# Side-chain substitutions in a minibinder for adenylyl-sulfate kinase

The target is adenylyl-sulfate kinase from Alphaproteobacteria.

Target sequence: MKKPCEQLLLISGPVGVGKTSVAGAVSSLLQEENVPHTFIDLDALTYTYPRIETDPFNSSLALEILTAMWANCRKRGSKNLVIARVIEKRSDAEAIADAVNIYNPVLCRLTASASTLKERIRMRKAGSNISWQENRSIQLSTAMEKSKIEDFCISTQDRSITDIVMEINQFMTWSR

Starting minibinder: MTDEEVAEEAARQFREMFRAFPDPGDSGLGARYETVLAQLGEENADVIAKAILAAYDEMMEEQQ

Predicted complex (target, then binder):
Amino acid sequence: MKKPCEQLLLISGPVGVGKTSVAGAVSSLLQEENVPHTFIDLDALTYTYPRIETDPFNSSLALEILTAMWANCRKRGSKNLVIARVIEKRSDAEAIADAVNIYNPVLCRLTASASTLKERIRMRKAGSNISWQENRSIQLSTAMEKSKIEDFCISTQDRSITDIVMEINQFMTWSR
Amino acid sequence: MTDEEVAEEAARQFREMFRAFPDPGDSGLGARYETVLAQLGEENADVIAKAILAAYDEMMEEQQ
């Protein structure tokens, strides 16, 4: 019997859409179903000081760390990778897939209305960047709707996180 | 400075940073905003954000 290929799910969308919450809830569902997996918020891998001139935003560093993390998680029996990340270009999704050597990443875009995005941003325990986050969220929402690089998109508007996760799960064939 | 002057300077600084390091990713774009905000003042936050994002969209479209 052939071993199924490892699966990569990328959860993208504008700032405030709930990428990390939805990815975490997918992880909780997989845990309940005893599906071996790893959940990573890729943005959390960029918080290293000092910055250097050749990688001032730690983008290359984040991928190097991801490669090492996944290698270790695979040794522990993980077979599926769920990543939360703003992804604006298909080449960014391919770079992540290359870093973890997983063929055919599945890219999901989460959506919500502009007013919902602004409301969610304002309700966070946010620092000094609310004006930036609101403007960036609307700009991202518009740009992603125009480019449509995702494999599928799922509205988070007026839906429970359980319903959203169950819909995402229908697009996946997890490795067991 | 007027809103127009702030917007022009924010866009100018952003374009210079973008040419030096294209493709900043989401966190890099935010870091560039914070750099400009520190120089031009927090009272200009909305004007700066809009100017940077307009310049970013323009430069990304030029790469197509």

Every structure and every effect on binding described here comes from computation, not experiment.

## Design 1: Ala49Ile

The predicted effect of Ala49Ile on binding is strongly negative. In the starting design, our first reference, Ala49 sits in the binder's helix 3 and rests against the target's Trp132 and Asn135. With isoleucine, no reliable bound arrangement emerges. A methyl group allows a very close approach, and a bulky, branched side chain probably holds the surfaces apart. The reference keeps alanine.

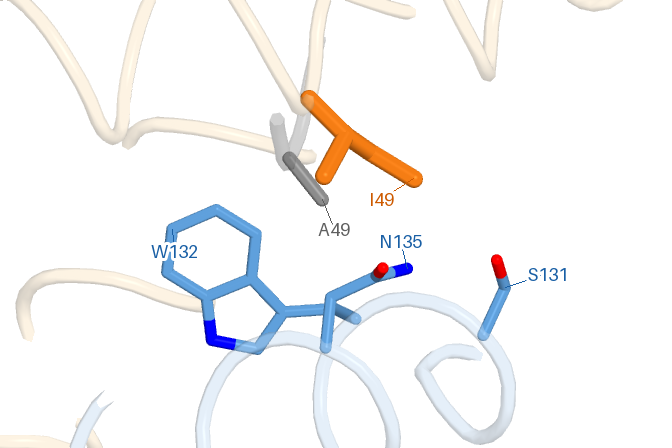
Ala49Ile beside target Ser131, Trp132 and Asn135, with the old side chain gray, the new one orange and target residues blue. These views use one predicted model apiece and draw its polar contacts as dashes; only those that persist from model to model count as bonds in the text.

## Design 2: Phe21His

Scoring Phe21His suggests better binding to the target. Position 21 lies in a binder loop, and both rings lie against the target's Glu53 and Pro56, so the contacts alone do not explain the gain. The smaller, more polar histidine may suit a loop surface that includes a carboxylate. This design becomes the reference.

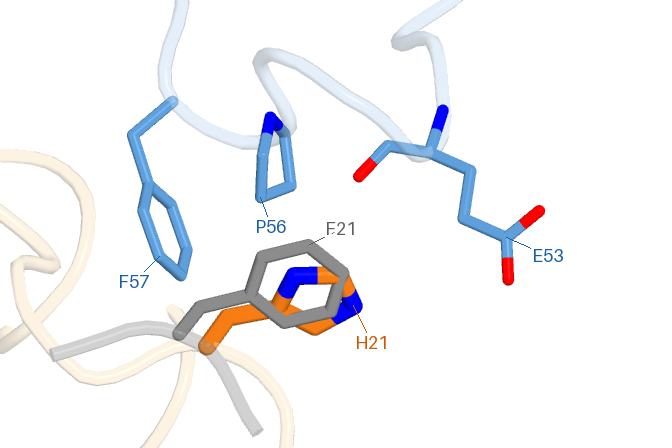
Phe21His with target Glu53, Pro56 and Phe57.

## Design 3: Leu29Phe

The predicted outcome for Leu29Phe, compared with the reference, is a large loss. Leu29, in binder helix 2, nestles against the target's Trp132 and Arg136. Phenylalanine is also hydrophobic, yet the complex can no longer be modelled with confidence. The likely issue is shape: a rigid, flat ring cannot necessarily occupy the space that fits a leucine. Leu29 stays.

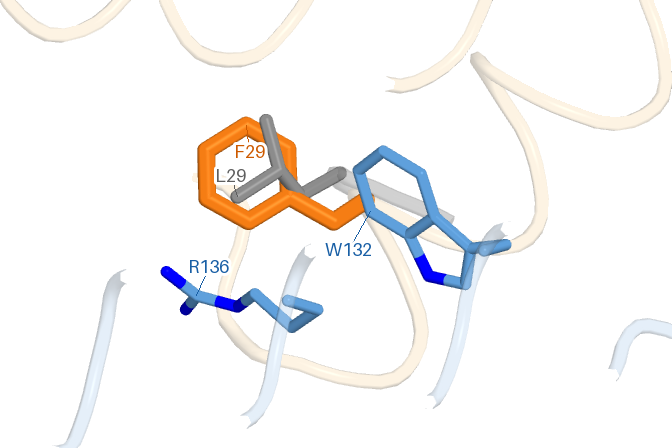
Leu29Phe with target Trp132 and Arg136.

## Design 4: Leu53Lys

Leu53Lys has a strongly negative effect on predicted binding. From binder helix 3, Leu53 reaches Trp132, Asn135, Arg136 and Gln139 along one face of a target helix. The lysine variant has no dependable docked position. Burying a charge costs favorable interactions with water, and this one would also lie near the positive Arg136, a plausible reason for the result. The reference is unchanged.

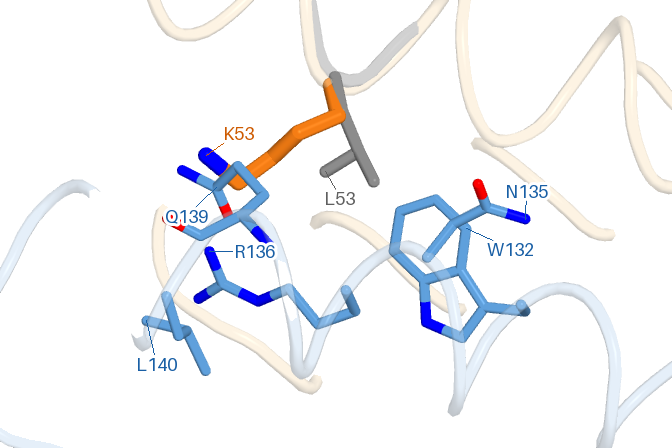
Leu53Lys, laid onto the earlier design's pose, with target Trp132, Asn135, Arg136, Gln139 and Leu140.

## Design 5: Arg32Met

Scoring Arg32Met points to better binding. Arginine and methionine both reach from binder helix 2 to the target's loop residue Phe57, and in the new design the binder's His21 meets that ring too. Methionine offers a long, flexible side chain without a charge, which probably makes it a better neighbor for an aromatic ring here. Met32 joins His21 in the reference.

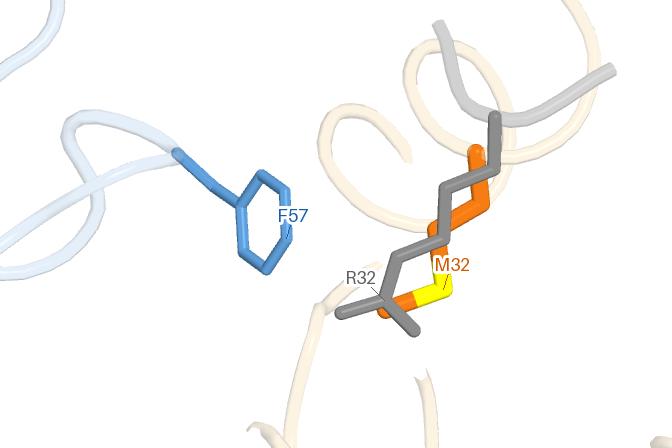
Arg32Met with target Phe57.

## Design 6: Met17Ile/Gly30Lys

Against the reference, the computed outcome for Met17Ile/Gly30Lys is a gain. Position 17, in binder helix 1, has no lasting contact with the target before or after. In helix 2, Gly30 only grazes the target's Trp132, whereas Lys30 lies against it. Lysine's methylene groups can cover an indole ring, and it favors a helix more than glycine does. That is a possible explanation, but the substitutions are not tested separately, so neither can take the credit. Both are carried forward.

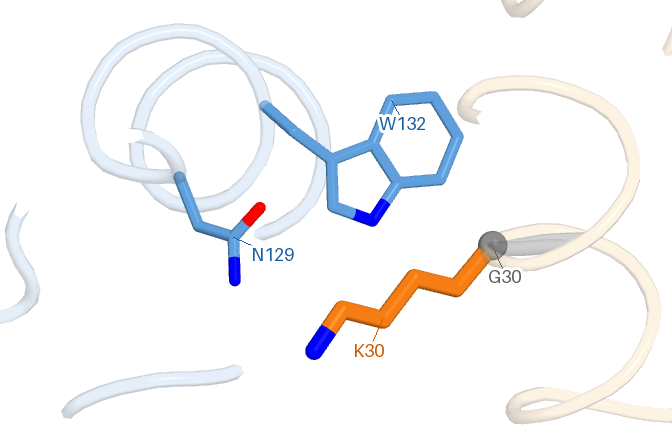
Gly30Lys with target Asn129 and Trp132.

## Design 7: His21Phe/Gly28Glu

The modelled effect of His21Phe/Gly28Glu on binding is strongly negative. The binder's His21 contacts target Pro56 and Phe57, while Phe21 holds no consistent contact. In helix 2, Glu28 presses on Phe57, which glycine only brushes, and the binder's Pro24 loses that ring. Binder Asp23 and Asp26 also move away from the like charges of target Asp92 and Asp43. The loop may be displaced, though this pair alone cannot show which substitution is responsible. Neither is kept.

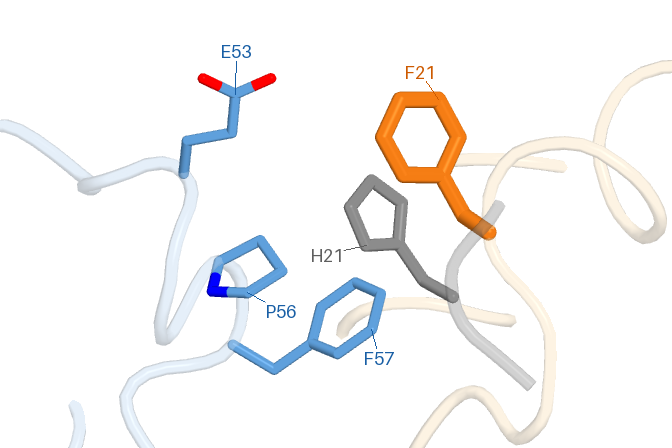
His21Phe with target Glu53, Pro56 and Phe57.

## Design 8: Gly28Ala/Asp46Ser

Scoring Gly28Ala/Asp46Ser suggests much poorer binding. Ala28 makes fuller contact with the target's Phe57 than glycine does, and again the binder's Pro24 loses its hold there. In helix 3, Asp46 hydrogen-bonds to target Asn135, whereas Ser46 has a backbone hydrogen bond with target Ser131 instead. Either crowding at position 28 or the exchange of polar partners could be costly. The reference stands.

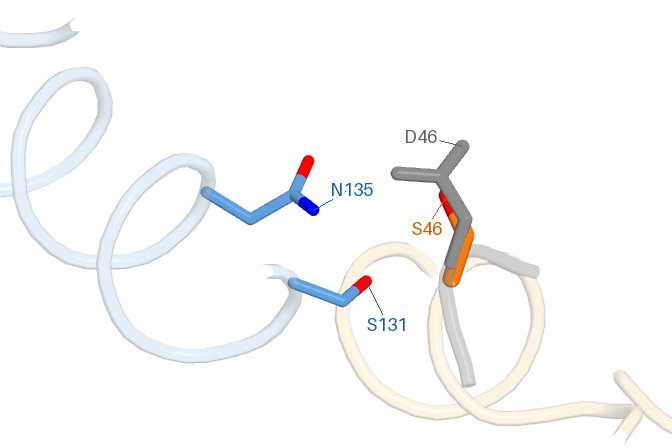
Asp46Ser with target Ser131 and Asn135.

## Design 9: Ala31Gly/Ala49Glu

Relative to the reference, Ala31Gly/Ala49Glu is a large predicted loss. Ala31, in binder helix 2, touches target Phe57, and Ala49 fits against target Trp132 and Asn135. The variant yields no trustworthy complex. Glycine removes a methyl group and tends to loosen a helix, while glutamate adds bulk and charge where isoleucine already fares badly. Either could contribute, and both alanines stay.

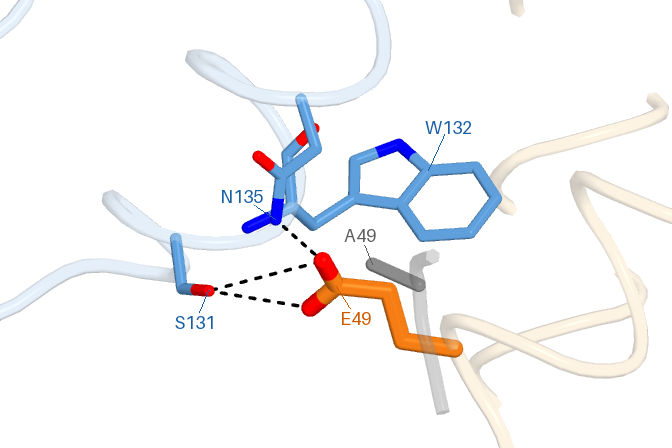
Ala49Glu with target Ser131, Trp132 and Asn135.

## Design 10: Asp26Tyr

The effect of Asp26Tyr on computed binding is strongly negative. Asp26, in binder helix 2, forms a salt bridge with the target's Arg136 and touches Val86, although it sits near the target's acidic Asp43 and Glu88. Tyrosine removes those like-charge pairings and lies against target Val15, Asp43 and Val86. However, the salt bridge disappears, and the binder's Ile52 comes off target Trp132. The ion pair and compact fit appear to be worth more than the ring's new contacts. Asp26 is retained.

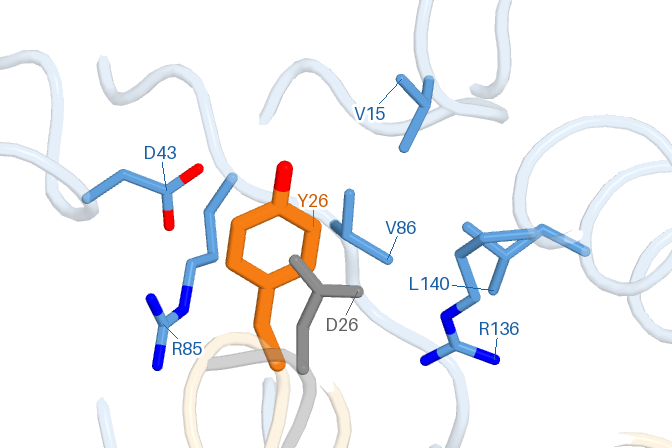
Asp26Tyr with target Val15, Asp43, Val86 and Arg136.

## Design 11: Tyr33Ile/Ala49Tyr

Scoring Tyr33Ile/Ala49Tyr indicates far poorer binding. Tyr33 in binder helix 2 and Ala49 in helix 3 both contact the target's Trp132. With the aromatic ring removed from one site and introduced at the other, the binder finds no convincing placement. The result agrees with a size limit at position 49, but leaves the separate cost of losing Tyr33 unknown. The reference does not change.

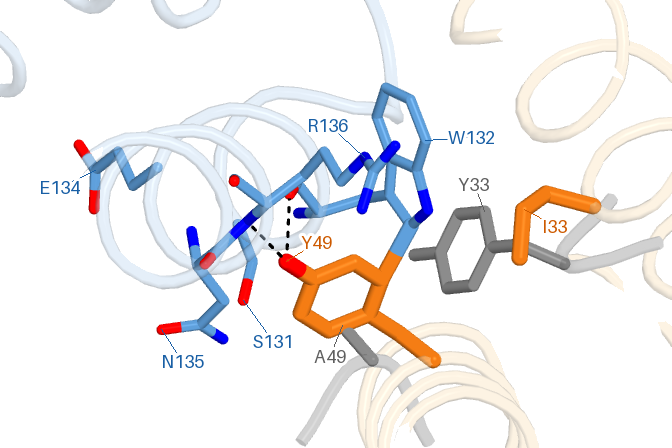
Tyr33Ile/Ala49Tyr with target Ser131, Trp132, Glu134, Asn135 and Arg136.

## Design 12: Ala31Gly/Glu61Thr

The predicted outcome for Ala31Gly/Glu61Thr, set against the reference, is a large loss. In the reference, Ala31 meets target Phe57, and Glu61 in binder helix 3 forms a salt bridge with target Lys146. Glycine lacks the methyl group, and threonine is short and uncharged, but the variant's bound geometry is too uncertain to read contacts from. Ala31Gly is shared with design 9, which raises suspicion without isolating it. Neither substitution is adopted.

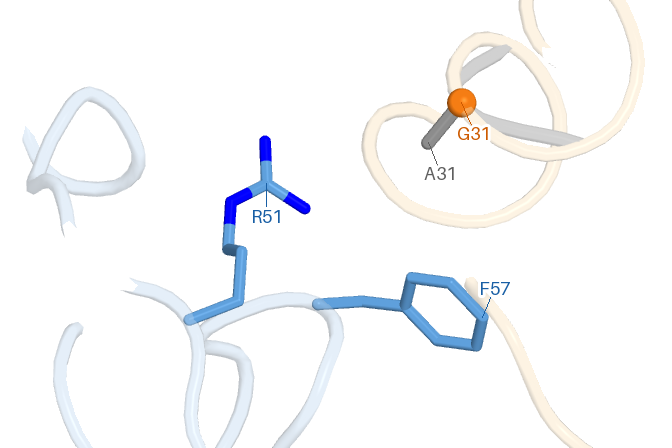
Ala31Gly, laid onto the earlier design's pose, with target Arg51 and Phe57.

## Design 13: Lys30Arg

The predicted effect of Lys30Arg on binding is negative. The binder's Lys30 lies against target Trp132; arginine keeps that contact and adds target Asn129. The charge is the same and no partner is lost, so the contacts do not account for the decline. The broad guanidinium group may simply fit less well than lysine's slender tip. Lysine stays.

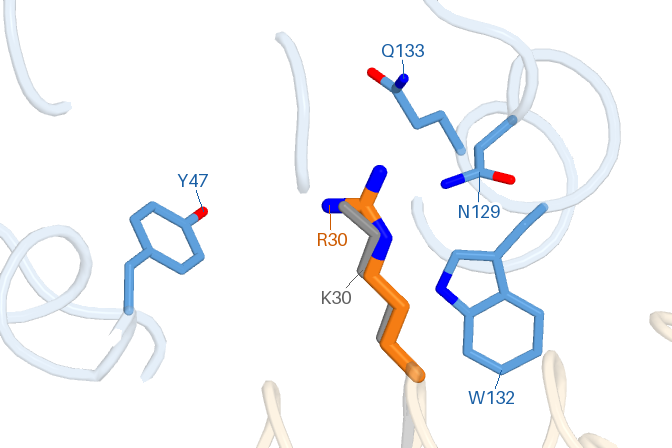
Lys30Arg with target Tyr47, Asn129, Trp132 and Gln133.

## Design 14: Asp46Leu

Scoring Asp46Leu suggests much weaker binding. The binder's Asp46 accepts a hydrogen bond from target Asn135, and with leucine no credible complex is obtained. Leucine branches much as aspartate does, but its side chain cannot form hydrogen bonds. Together with the serine in design 8, this suggests that the site favors a polar group able to reach Asn135. The reference keeps Asp46.

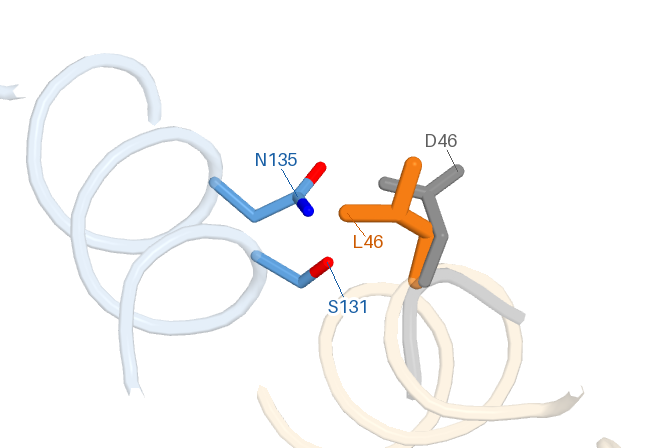
Asp46Leu, laid onto the earlier design's pose, with target Ser131 and Asn135.

## Design 15: Tyr56Ala

Compared with the reference, Tyr56Ala is a loss in predicted binding. Tyr56 extends from binder helix 3 to hydrogen-bond with Glu88 in a target loop. Alanine makes no sustained target contact, and the binder's Leu29 also loses touch with target Arg136. Tyrosine may therefore both supply a polar link and support the neighboring packing. It remains in the reference.

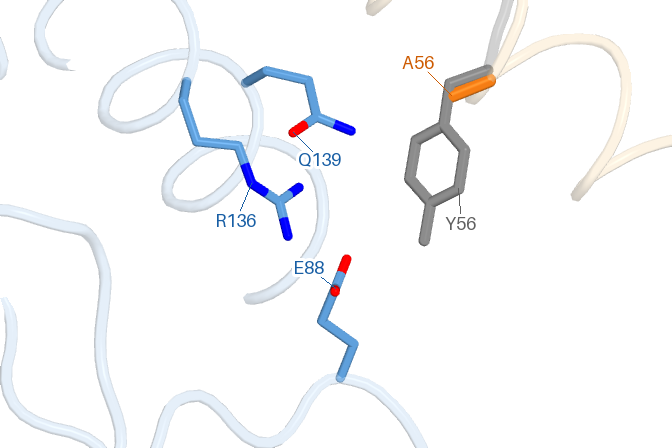
Tyr56Ala with target Glu88, Arg136 and Gln139.

## Design 16: Gly28Met/Glu34Asp

The computed effect of Gly28Met/Glu34Asp on binding is strongly negative. Met28 leans on target Phe57, while the binder's Pro24 loses that ring and its Asp26 moves away from target Asp43 and Val86. In helix 2, Glu34 only skims target Asn129, and the shorter aspartate has no regular partner.

Glutamate, alanine and methionine at position 28 all coincide with the loss of Pro24's contact. This suggests that any side chain here intrudes, although each comes with a second substitution. The reference is retained.

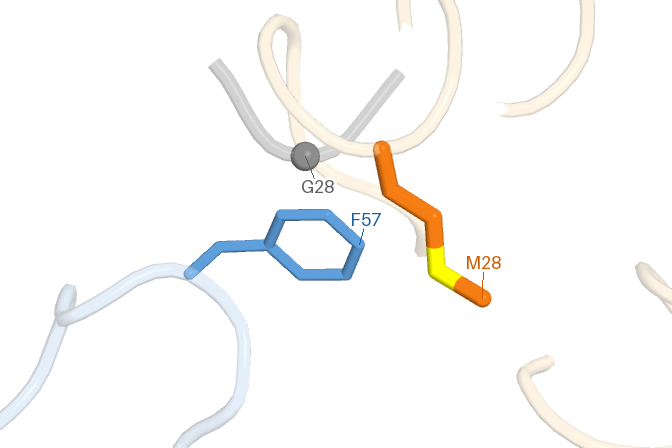
Gly28Met with target Phe57.

## Design 17: Tyr56His

Scoring Tyr56His points to poorer binding. The hydrogen bond from the binder's Tyr56 to target Glu88 gives way to marginal contacts with Glu88 and Gln139. As with alanine, binder Leu29 loses target Arg136. Histidine is aromatic and can donate a hydrogen bond, but it is probably too short to do so here. Tyr56 stays.

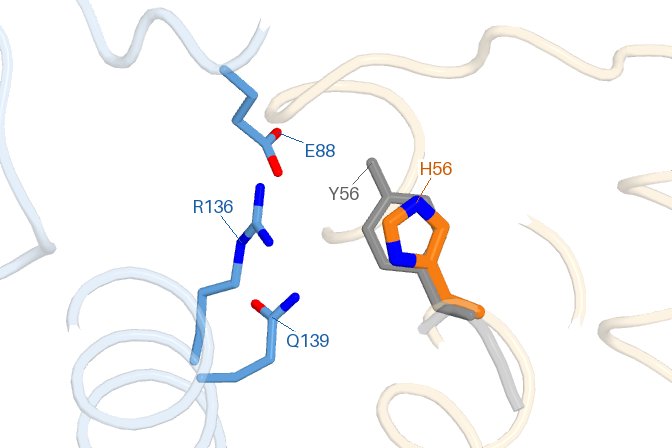
Tyr56His with target Glu88, Arg136 and Gln139.

## Design 18: His21Phe

The modelled outcome for His21Phe alone, against the reference, is a loss. Both binder rings contact target Pro56 and Phe57, and binder Asp26 no longer sits close to target Asp43. Neither observation explains the decline, but the preference for histidine matches design 2. The loss is smaller than in design 7, implying that Gly28Glu adds to the cost there. His21 is kept.

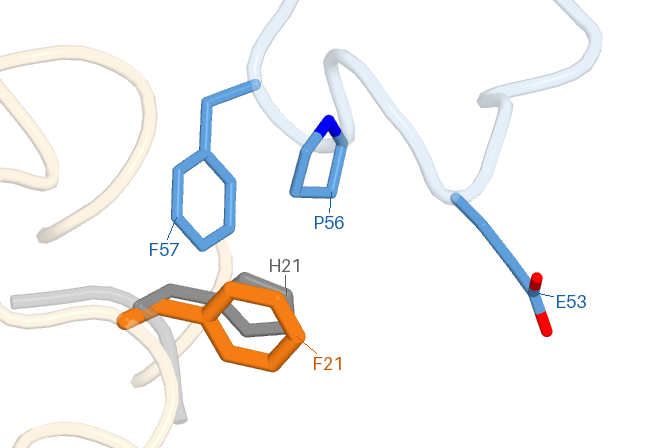
His21Phe with target Glu53, Pro56 and Phe57.

## Design 19: Leu29Tyr

The effect of Leu29Tyr on predicted binding is strongly negative. Tyrosine keeps leucine's contact with target Trp132 but not with Arg136, and changes spread across the interface. Binder Pro24 gains a backbone hydrogen bond with target Ser59, binder Glu34 hydrogen-bonds to target Asn129, and binder Tyr56 meets target Gln139. Meanwhile, binder Asp57 stops packing against Gln139, and the salt bridge from binder Glu61 to target Lys146 breaks. Like phenylalanine, tyrosine seems too bulky for this site, and the new contacts do not compensate. Leu29 remains.

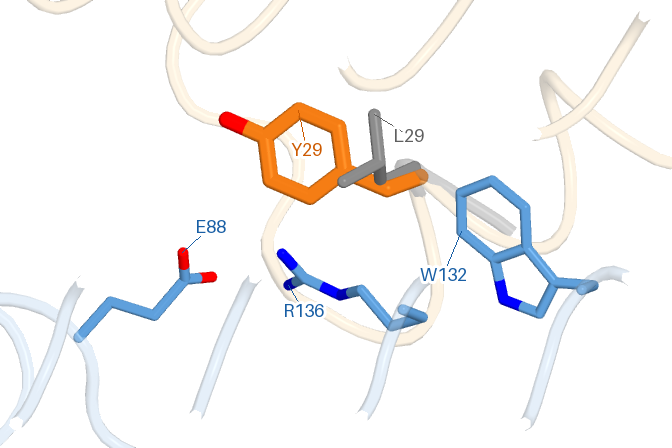
Leu29Tyr with target Glu88, Trp132 and Arg136.

## The final design

The best design overall is design 6, which carries Met17Ile, Phe21His, Gly30Lys and Arg32Met. Its predicted binding is far better than that of the starting design, and its interface is modelled with confidence.

Final sequence: MTDEEVAEEAARQFREIFRAHPDPGDSGLKAMYETVLAQLGEENADVIAKAILAAYDEMMEEQQ

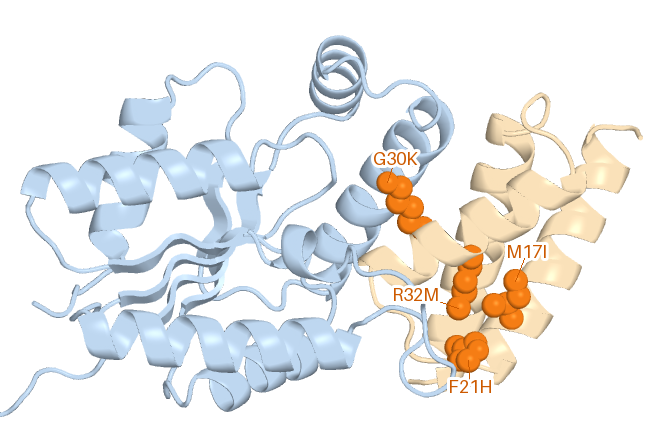
The final complex, with the target pale blue, the binder pale orange and side chains that differ from the start as orange spheres.

## What the predictions favor

The predictions favor a close fit around the target's Trp132, which meets binder Leu29, Lys30, Tyr33, Ala49, Ile52 and Leu53. Position 29 prefers leucine to an aromatic ring, position 49 a very small side chain, and position 53 a hydrophobic residue over lysine. At position 30, lysine does better than arginine.

The target's Phe57 is the other focus, surrounded by binder His21, Pro24, Ala31 and Met32. Here the predictions favor histidine over phenylalanine at 21 and methionine over arginine at 32. Keeping Gly28 and Ala31 looks prudent, though that evidence comes only from paired substitutions.

Polar side chains need the right charge and reach: binder Asp26 for target Arg136, Asp46 for Asn135, and Tyr56 for Glu88. Binder Asp23, Asp57 and Glu61 also pair with target Lys89, Gln139 and Lys146, respectively, but none is tested alone. Overall, the predictions argue against adding bulk at tight sites, burying charge, or giving up these polar links for extra surface contact.